The target is PRTRC system protein E from a Candidatus Competibacteraceae bacterium.

Target sequence: MSLLRDLAACLGVGERLRLELHVEDEDAGVLTLLAQPLLPAAPAGQDADAQRLRAALAHPVCLRGTPEQLDAEGSATLQRYAEQRRALHTAATELAALDTAIQQAQQTVREKRQKATAAPPKPATDPPAPTPAPTDNPDSLF

Starting nanobody, numbered sequentially along the chain: QVQLQESGGGLVQPGGSLRLSCAASGTVLRLADGGWYRQAPGKERELVASIDWEGDTNYAESVEGRFTISRDNVKNTLYLQMNSLKPEDTAMYYCRDMLFGSWGQGTQVTVSS

All structures and binding effects described here are computed predictions, not experimental measurements.

## Mutant 1: Leu99 to Ile

Binder Leu99, in CDR3, lies against target His59, Val61 and Tyr81, and its backbone hydrogen-bonds to Gln84. How would you rate Leu99 to Ile for affinity: positive, negative, or null?

Result: Negative, the prediction says. The mutant cannot be placed reliably, so no contacts explain the loss, though branching next to the backbone may fit poorly here. The starting nanobody remains the template, the best design so far.

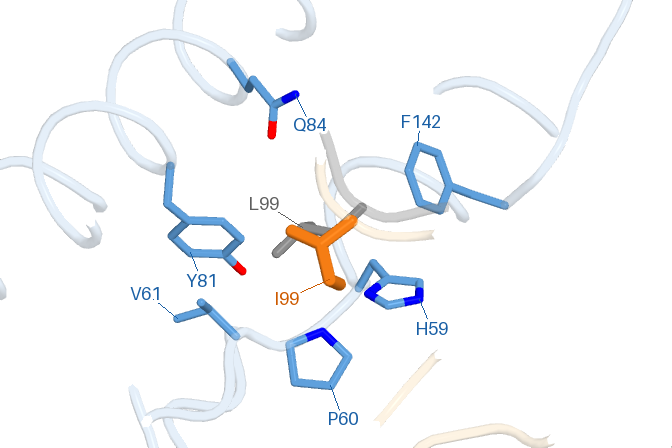
Leu99 to Ile near target His59, Val61, Tyr81 and Gln84, with the old side chain gray, the new one orange and target residues blue. Each close-up shows one of several predicted models, with close polar atoms joined by dashes; some don't hold up in repeat predictions, and the text doesn't count them.

## Mutant 2: Asp33 to Ser

Binder Asp33, in CDR1, touches and hydrogen-bonds to His59 in a target loop. Is the effect of Asp33 to Ser on affinity positive, negative, or null?

Result: Positive, by a large predicted margin. Serine keeps the same contacts, and binder Arg30 now sits near the like-charged target Arg64, so contacts alone do not explain the gain. A small, neutral side chain may suit target His59 better. Ser33 enters the template.

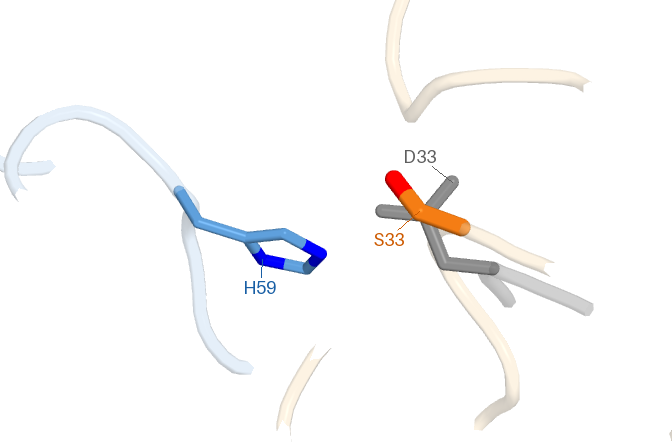
Asp33 to Ser beside target His59.

## Mutant 3: Ala32 to Asn, Leu99 to Lys

Binder Ala32, in CDR1, grazes target His59, while binder Leu99 meets target His59, Val61 and Tyr81. Is binding worse or better with Ala32 to Asn plus Leu99 to Lys?

Result: Much worse, as modelled, and no dependable pose emerges. A charge in the largely nonpolar site around binder position 99 could be costly, but either substitution may be responsible. Neither is kept.

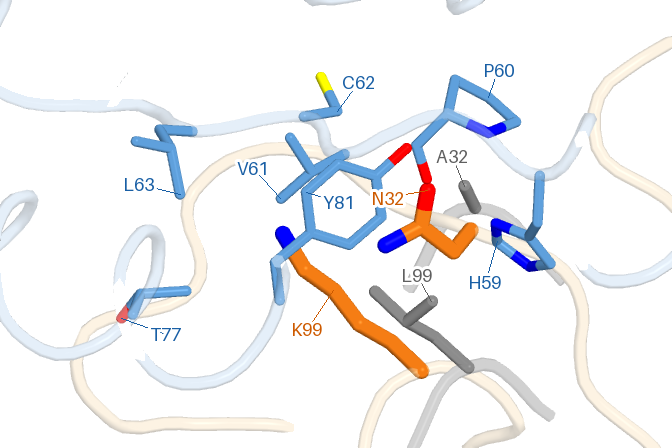
Ala32 to Asn and Leu99 to Lys, overlaid on the template's pose near target His59, Val61 and Tyr81.

## Mutant 4: Leu29 to Tyr

Binder Leu29, in CDR1, rests on Thr77 in a target helix. Would you classify Leu29 to Tyr as enhancing, neutral, or detrimental for affinity?

Result: Enhancing, by prediction. Tyrosine keeps target Thr77 and also reaches Val61 on a strand, although binder Phe100 loses target Gln84. The larger ring probably fills space between helix and strand. Tyr29 joins the template.

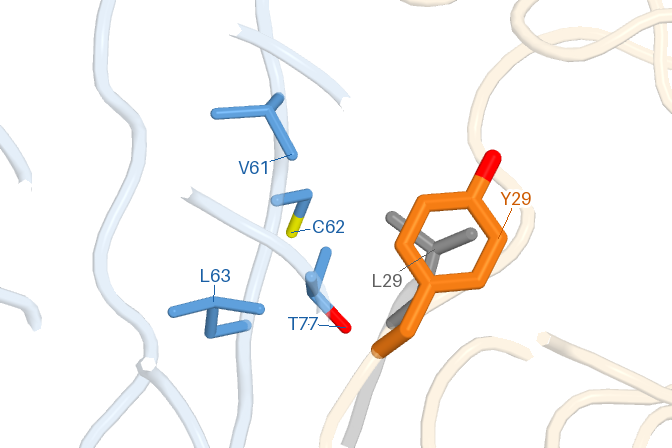
Leu29 to Tyr with target Val61, Leu63 and Thr77.

## Mutant 5: Val28 to Asp

Binder Val28, in CDR1, nestles among target Leu63, Arg64, Gln69, Leu70 and Glu73, bonding backbone to backbone with Arg64. True or false: would Val28 to Asp boost affinity?

Result: False; predicted affinity falls steeply, and the binding mode is uncertain. A carboxylate is probably unwelcome beside the target's leucines and negatively charged Glu73. Val28 stays.

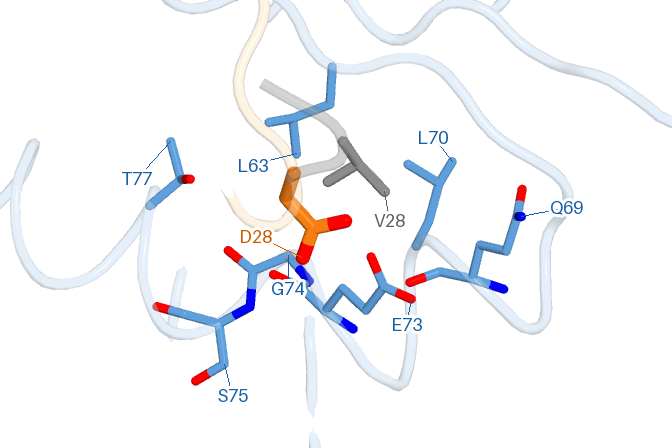
Val28 to Asp, overlaid on the template's pose near target Leu63, Gln69, Leu70 and Glu73.

## Mutant 6: Leu31 to Ile, Ala32 to Leu

In the binder's CDR1, Leu31 makes no lasting target contact and Ala32 only brushes target Cys62. How would you rate Leu31 to Ile plus Ala32 to Leu: positive, negative, or null?

Result: Positive, according to the model. Leu32 settles against target Cys62, and binder Trp53 gains target Gln36. Added nonpolar contact is a plausible reason, since Ile31 still does not engage the target, but neither substitution is tested alone. Both enter the template.

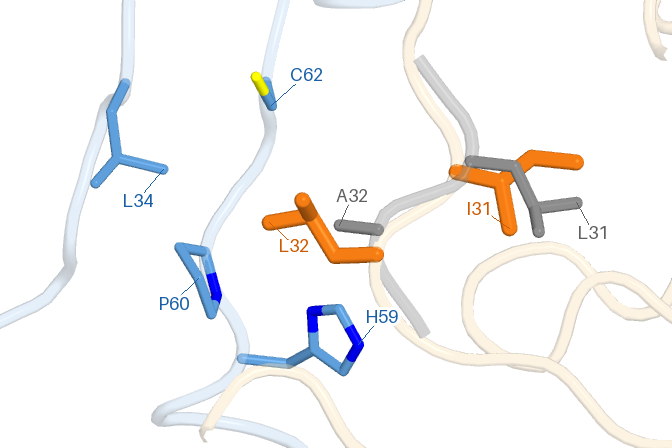
Leu31 to Ile and Ala32 to Leu near target Leu34, His59, Pro60 and Cys62.

## Mutant 7: Arg30 to Asp, Trp53 to Asn

Binder Arg30, in CDR1, pairs its backbone with target Cys62 and touches both Cys62 and Arg64. Binder Trp53, in CDR2, covers target Gln36, His59 and Pro60. Is the effect of Arg30 to Asp plus Trp53 to Asn positive, negative, or null?

Result: Negative, with a large computed loss. Asp30 keeps the old contacts and adds a salt bridge to target Arg64, while Asn53 loses target Gln36. Binder Leu32 also reaches target Pro60, and binder Asn73 forms a backbone hydrogen bond to target Arg64. Losing the aromatic ring may outweigh these gains, though the substitutions are not separated. The template stands.

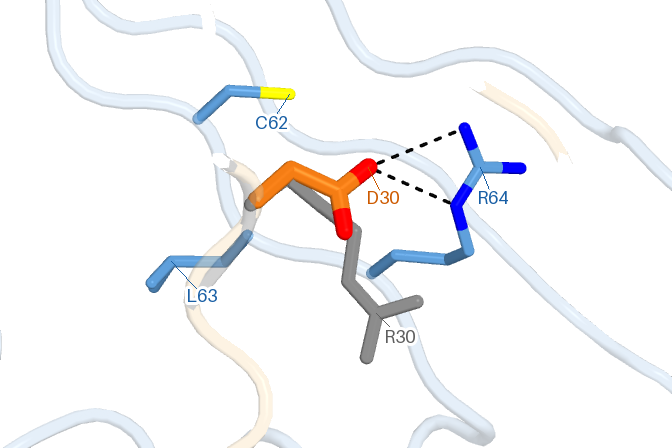
Arg30 to Asp beside target Cys62, Leu63 and Arg64.

## Mutant 8: Tyr29 to Thr, Leu32 to Arg

Binder Tyr29 spans target Val61 and Thr77, and binder Leu32 meets target Cys62. Is binding worse or better with Tyr29 to Thr plus Leu32 to Arg?

Result: Far worse in the prediction, with no trustworthy placement. Threonine may leave a gap and arginine may put charge on a nonpolar patch, but their shares are unknown. Neither carries forward.

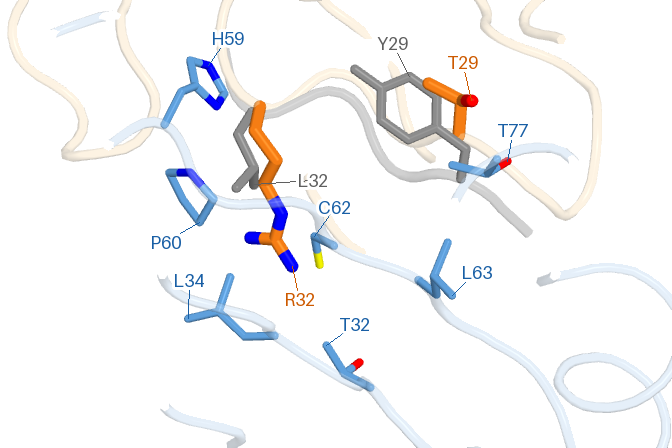
Tyr29 to Thr and Leu32 to Arg, overlaid on the template's pose near target Leu34, Cys62 and Thr77.

## Mutant 9: Leu99 to Phe

Binder Leu99 sits against target His59, Val61 and Tyr81. Would you classify Leu99 to Phe as enhancing, neutral, or detrimental?

Result: Neutral, as computed. The ring trades contact with target Val61 for Gln84, and the backbone hydrogen bond survives. Binder Leu32 gains target Pro60, while binder Phe100 loses target Thr77. These exchanges seem to cancel, and Leu99 stays.

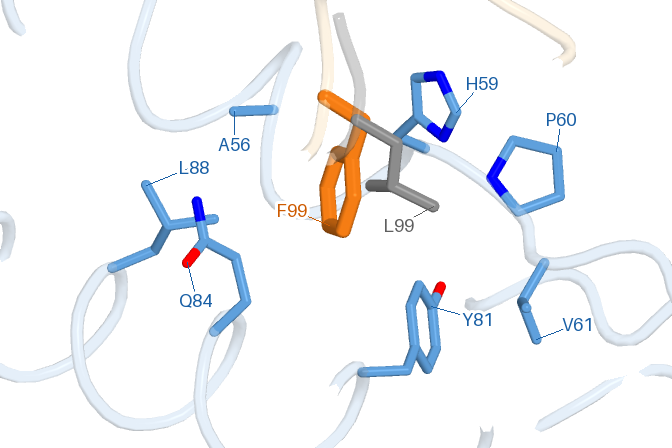
Leu99 to Phe among target His59, Val61, Tyr81 and Gln84.

## Mutant 10: Ser33 to Asn

Binder Ser33 fits against target His59 and hydrogen-bonds to it. True or false: would Ser33 to Asn boost affinity?

Result: False; expected affinity goes down. Asparagine keeps the hydrogen bond but loses the close packing, which suggests that small size matters here and neutrality alone is not enough. The template keeps Ser33.

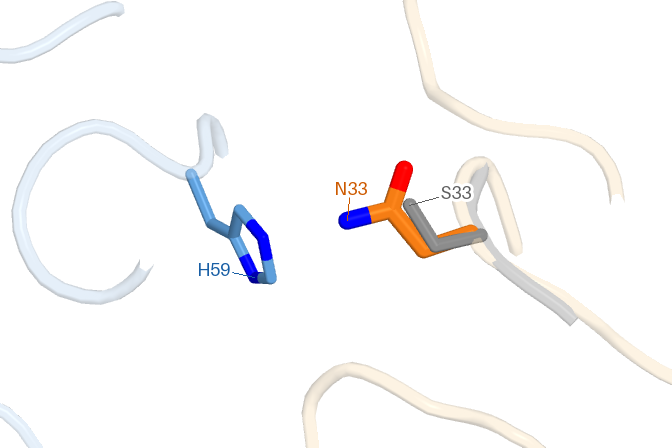
Ser33 to Asn beside target His59.

## Mutant 11: Trp53 to Phe, Leu99 to Phe

Binder Trp53 contacts target Gln36, His59 and Pro60, and binder Leu99 contacts target His59, Val61 and Tyr81. How would you rate Trp53 to Phe plus Leu99 to Phe: positive, negative, or null?

Result: Null, most likely, on the model's evidence. Phe53 gives up target Gln36 but holds His59 and Pro60, and Phe99 behaves as in mutant 9. Since Phe99 alone is about neutral, a smaller ring appears sufficient at position 53. The template is unchanged.

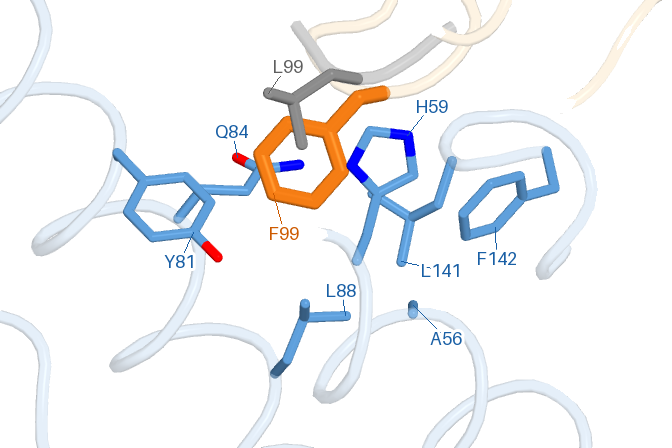
Leu99 to Phe near target His59, Tyr81 and Gln84.

## Mutant 12: Tyr29 to Val, Phe100 to Val

Binder Tyr29 touches target Val61 and Thr77. Binder Phe100, in CDR3, lies along the target helix at Thr77, Arg80 and Tyr81, with a backbone hydrogen bond to Arg80. Is binding worse or better with Tyr29 to Val plus Phe100 to Val?

Result: Much worse, by prediction. Val29 retains only target Thr77, and Val100 has no persistent contact. The binder shifts, bringing its Leu32 onto target His59, Pro60 and Val61 and loosening its Ser33 from target His59. The valines are probably too short to replace the rings, though their effects are not separated. Neither is kept.

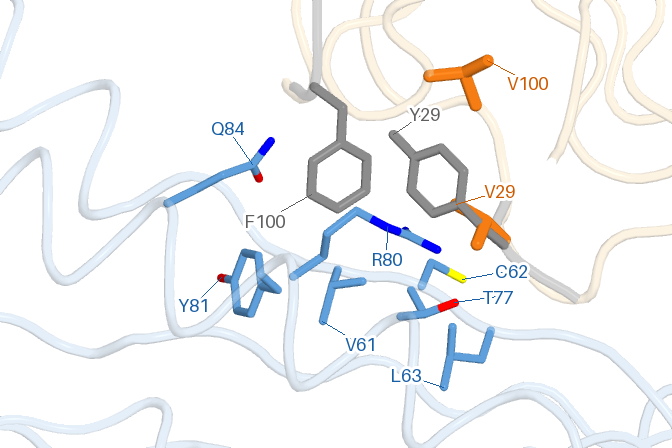
Tyr29 to Val and Phe100 to Val with target Val61, Thr77, Arg80 and Tyr81.

## Mutant 13: Val28 to Asp

In the template that now carries Ile31 and Leu32, binder Val28 touches target Leu63, Gln69, Leu70 and Glu73. Would you classify Val28 to Asp here as enhancing, neutral, or detrimental?

Result: Strongly detrimental, as modelled, and again without a reliable pose. The repeat supports the inference that this site disfavors negative charge. Val28 remains.

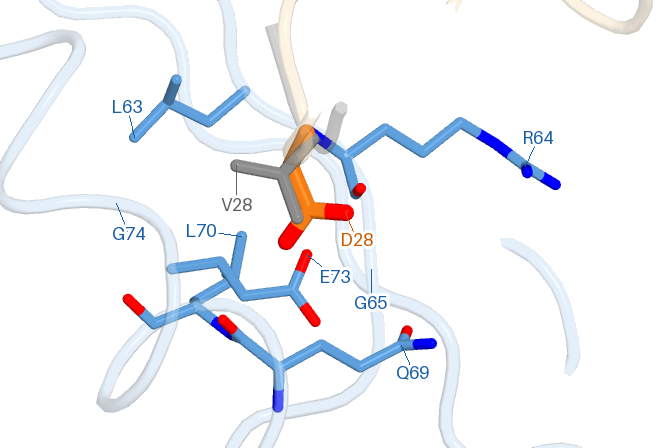
Val28 to Asp, overlaid on the template's pose near target Leu63, Arg64, Leu70 and Glu73.

## Mutant 14: Glu54 to Arg

Binder Glu54, in CDR2, has no consistent partner on the target. True or false: would Glu54 to Arg boost affinity?

Result: False; predicted affinity stays about level. Arginine finds no partner either, which probably explains why reversing the charge matters so little. The template keeps Glu54.

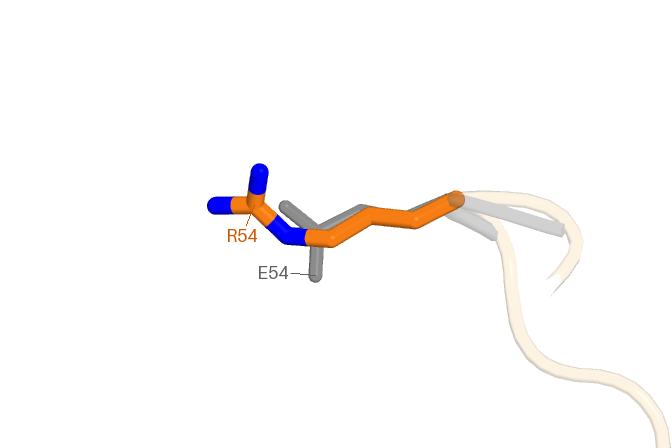
Glu54 to Arg, with no target residue near enough to draw.

## Mutant 15: Leu99 to Gln

Binder Leu99 leans on target His59, Val61 and Tyr81. How would you rate Leu99 to Gln: positive, negative, or null?

Result: Roughly null, as computed. Glutamine loses target Val61 and Tyr81 but hydrogen-bonds to His59 and the backbone of Pro60, keeping the backbone bond to Gln84. Binder Phe100 also regains target Gln84. Polar bonds apparently compensate for lost nonpolar contact. Leu99 stays.

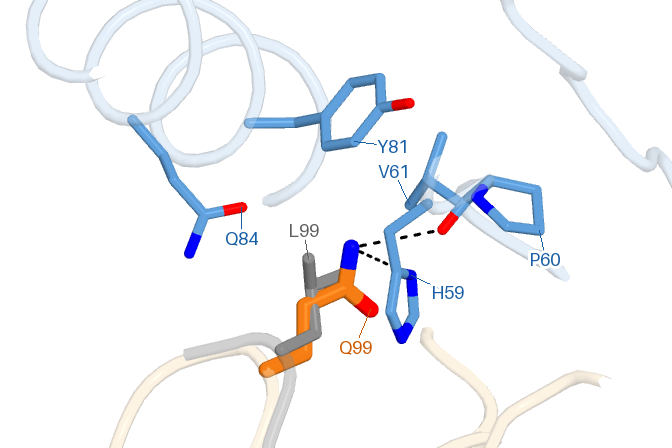
Leu99 to Gln among target His59, Pro60, Val61, Tyr81 and Gln84.

## Mutant 16: Tyr29 to Leu, Phe100 to Trp

Binder Tyr29 meets target Val61 and Thr77, and binder Phe100 meets target Thr77, Arg80 and Tyr81. Is the effect of Tyr29 to Leu plus Phe100 to Trp positive, negative, or null?

Result: Negative, in the prediction. Leu29 exchanges target Val61 for Leu63. Trp100 gains target Gln84 but loses Thr77 and the backbone bond to Arg80. Undoing the gain of mutant 4 could account for the decline, so tryptophan's own effect is unclear. The template stands.

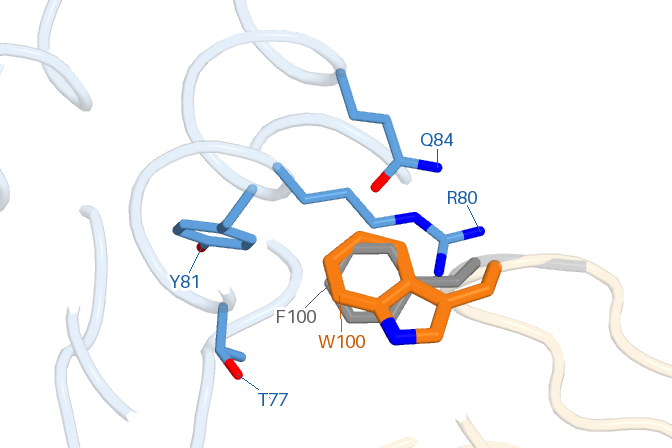
Phe100 to Trp beside target Thr77, Arg80, Tyr81 and Gln84.

## Mutant 17: Ser102 to Gly

Binder Ser102, in CDR3, only skims target Arg80. Is binding worse or better with Ser102 to Gly?

Result: Neither; modelled binding is essentially unchanged. Glycine makes no stable contact, suggesting that the serine's light touch contributes little. The template retains Ser102.

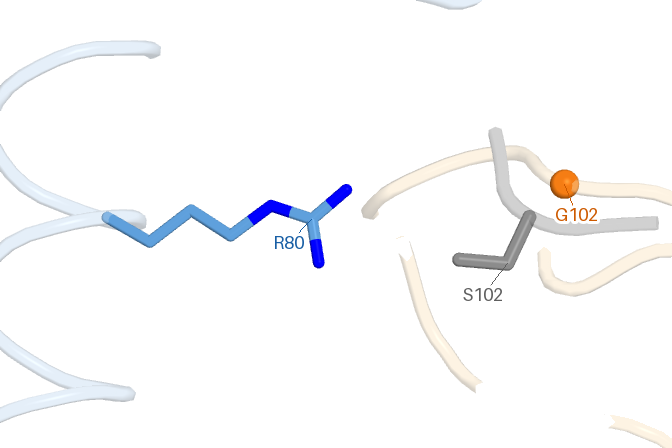
Ser102 to Gly near target Arg80.

## Mutant 18: Arg30 to Gln

Binder Arg30 bonds backbone to backbone with target Cys62 and lies against Cys62 and the positively charged Arg64. Would you classify Arg30 to Gln as enhancing, neutral, or detrimental?

Result: Neutral, by prediction. Glutamine preserves the backbone bond and the packing while removing the like-charge pairing, so that repulsion probably costs little. Arg30 stays.

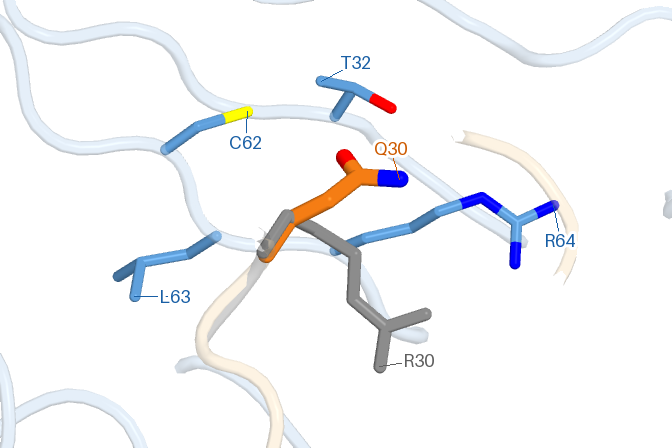
Arg30 to Gln near target Thr32, Cys62 and Arg64.

## What this target wants

The best design is mutant 6, which carries Leu29 to Tyr, Leu31 to Ile, Ala32 to Leu and Asp33 to Ser. It is predicted to bind far better than the starting nanobody, with a confidently modelled interface.

Final sequence: QVQLQESGGGLVQPGGSLRLSCAASGTVYRILSGGWYRQAPGKERELVASIDWEGDTNYAESVEGRFTISRDNVKNTLYLQMNSLKPEDTAMYYCRDMLFGSWGQGTQVTVSS

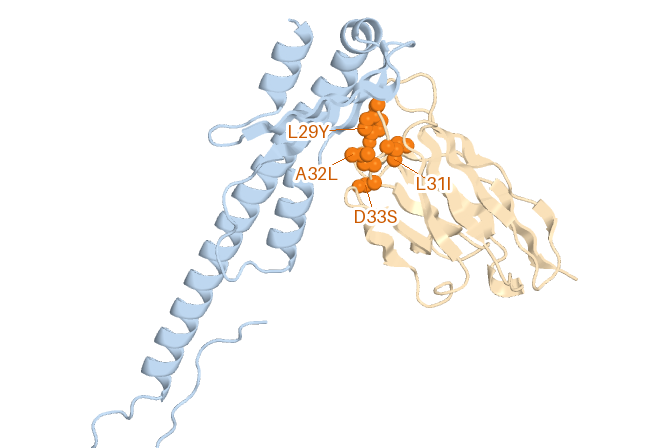
The final complex, with the target pale blue, the binder pale orange and side chains that differ from the start as orange spheres.

The predictions favor a CDR1 that runs along the target strand from Val61 to Arg64, held by backbone hydrogen bonds from binder positions 28 and 30. Its preferred side chains are a nonpolar valine at 28, a tyrosine at 29 bridging strand and helix, and a small serine at 33 bonding to target His59. Binder Ile31 and Leu32 are favored as a pair, and position 30 accepts arginine or glutamine.

Elsewhere on the binder, the predictions support an aromatic ring at 53 over the target's His59 and Pro60, and keeping phenylalanine at 100 against the helix, although neither position is varied alone. Position 99 accepts leucine, phenylalanine or glutamine, and the substitutions tried at 54 and 102 matter little.

The predictions disfavor aspartate at 28, asparagine in place of serine at 33, and isoleucine at 99. On the less direct evidence of paired substitutions, they also argue against positive charge at 32 or 99, and against replacing the rings at 29, 53 and 100 with small side chains.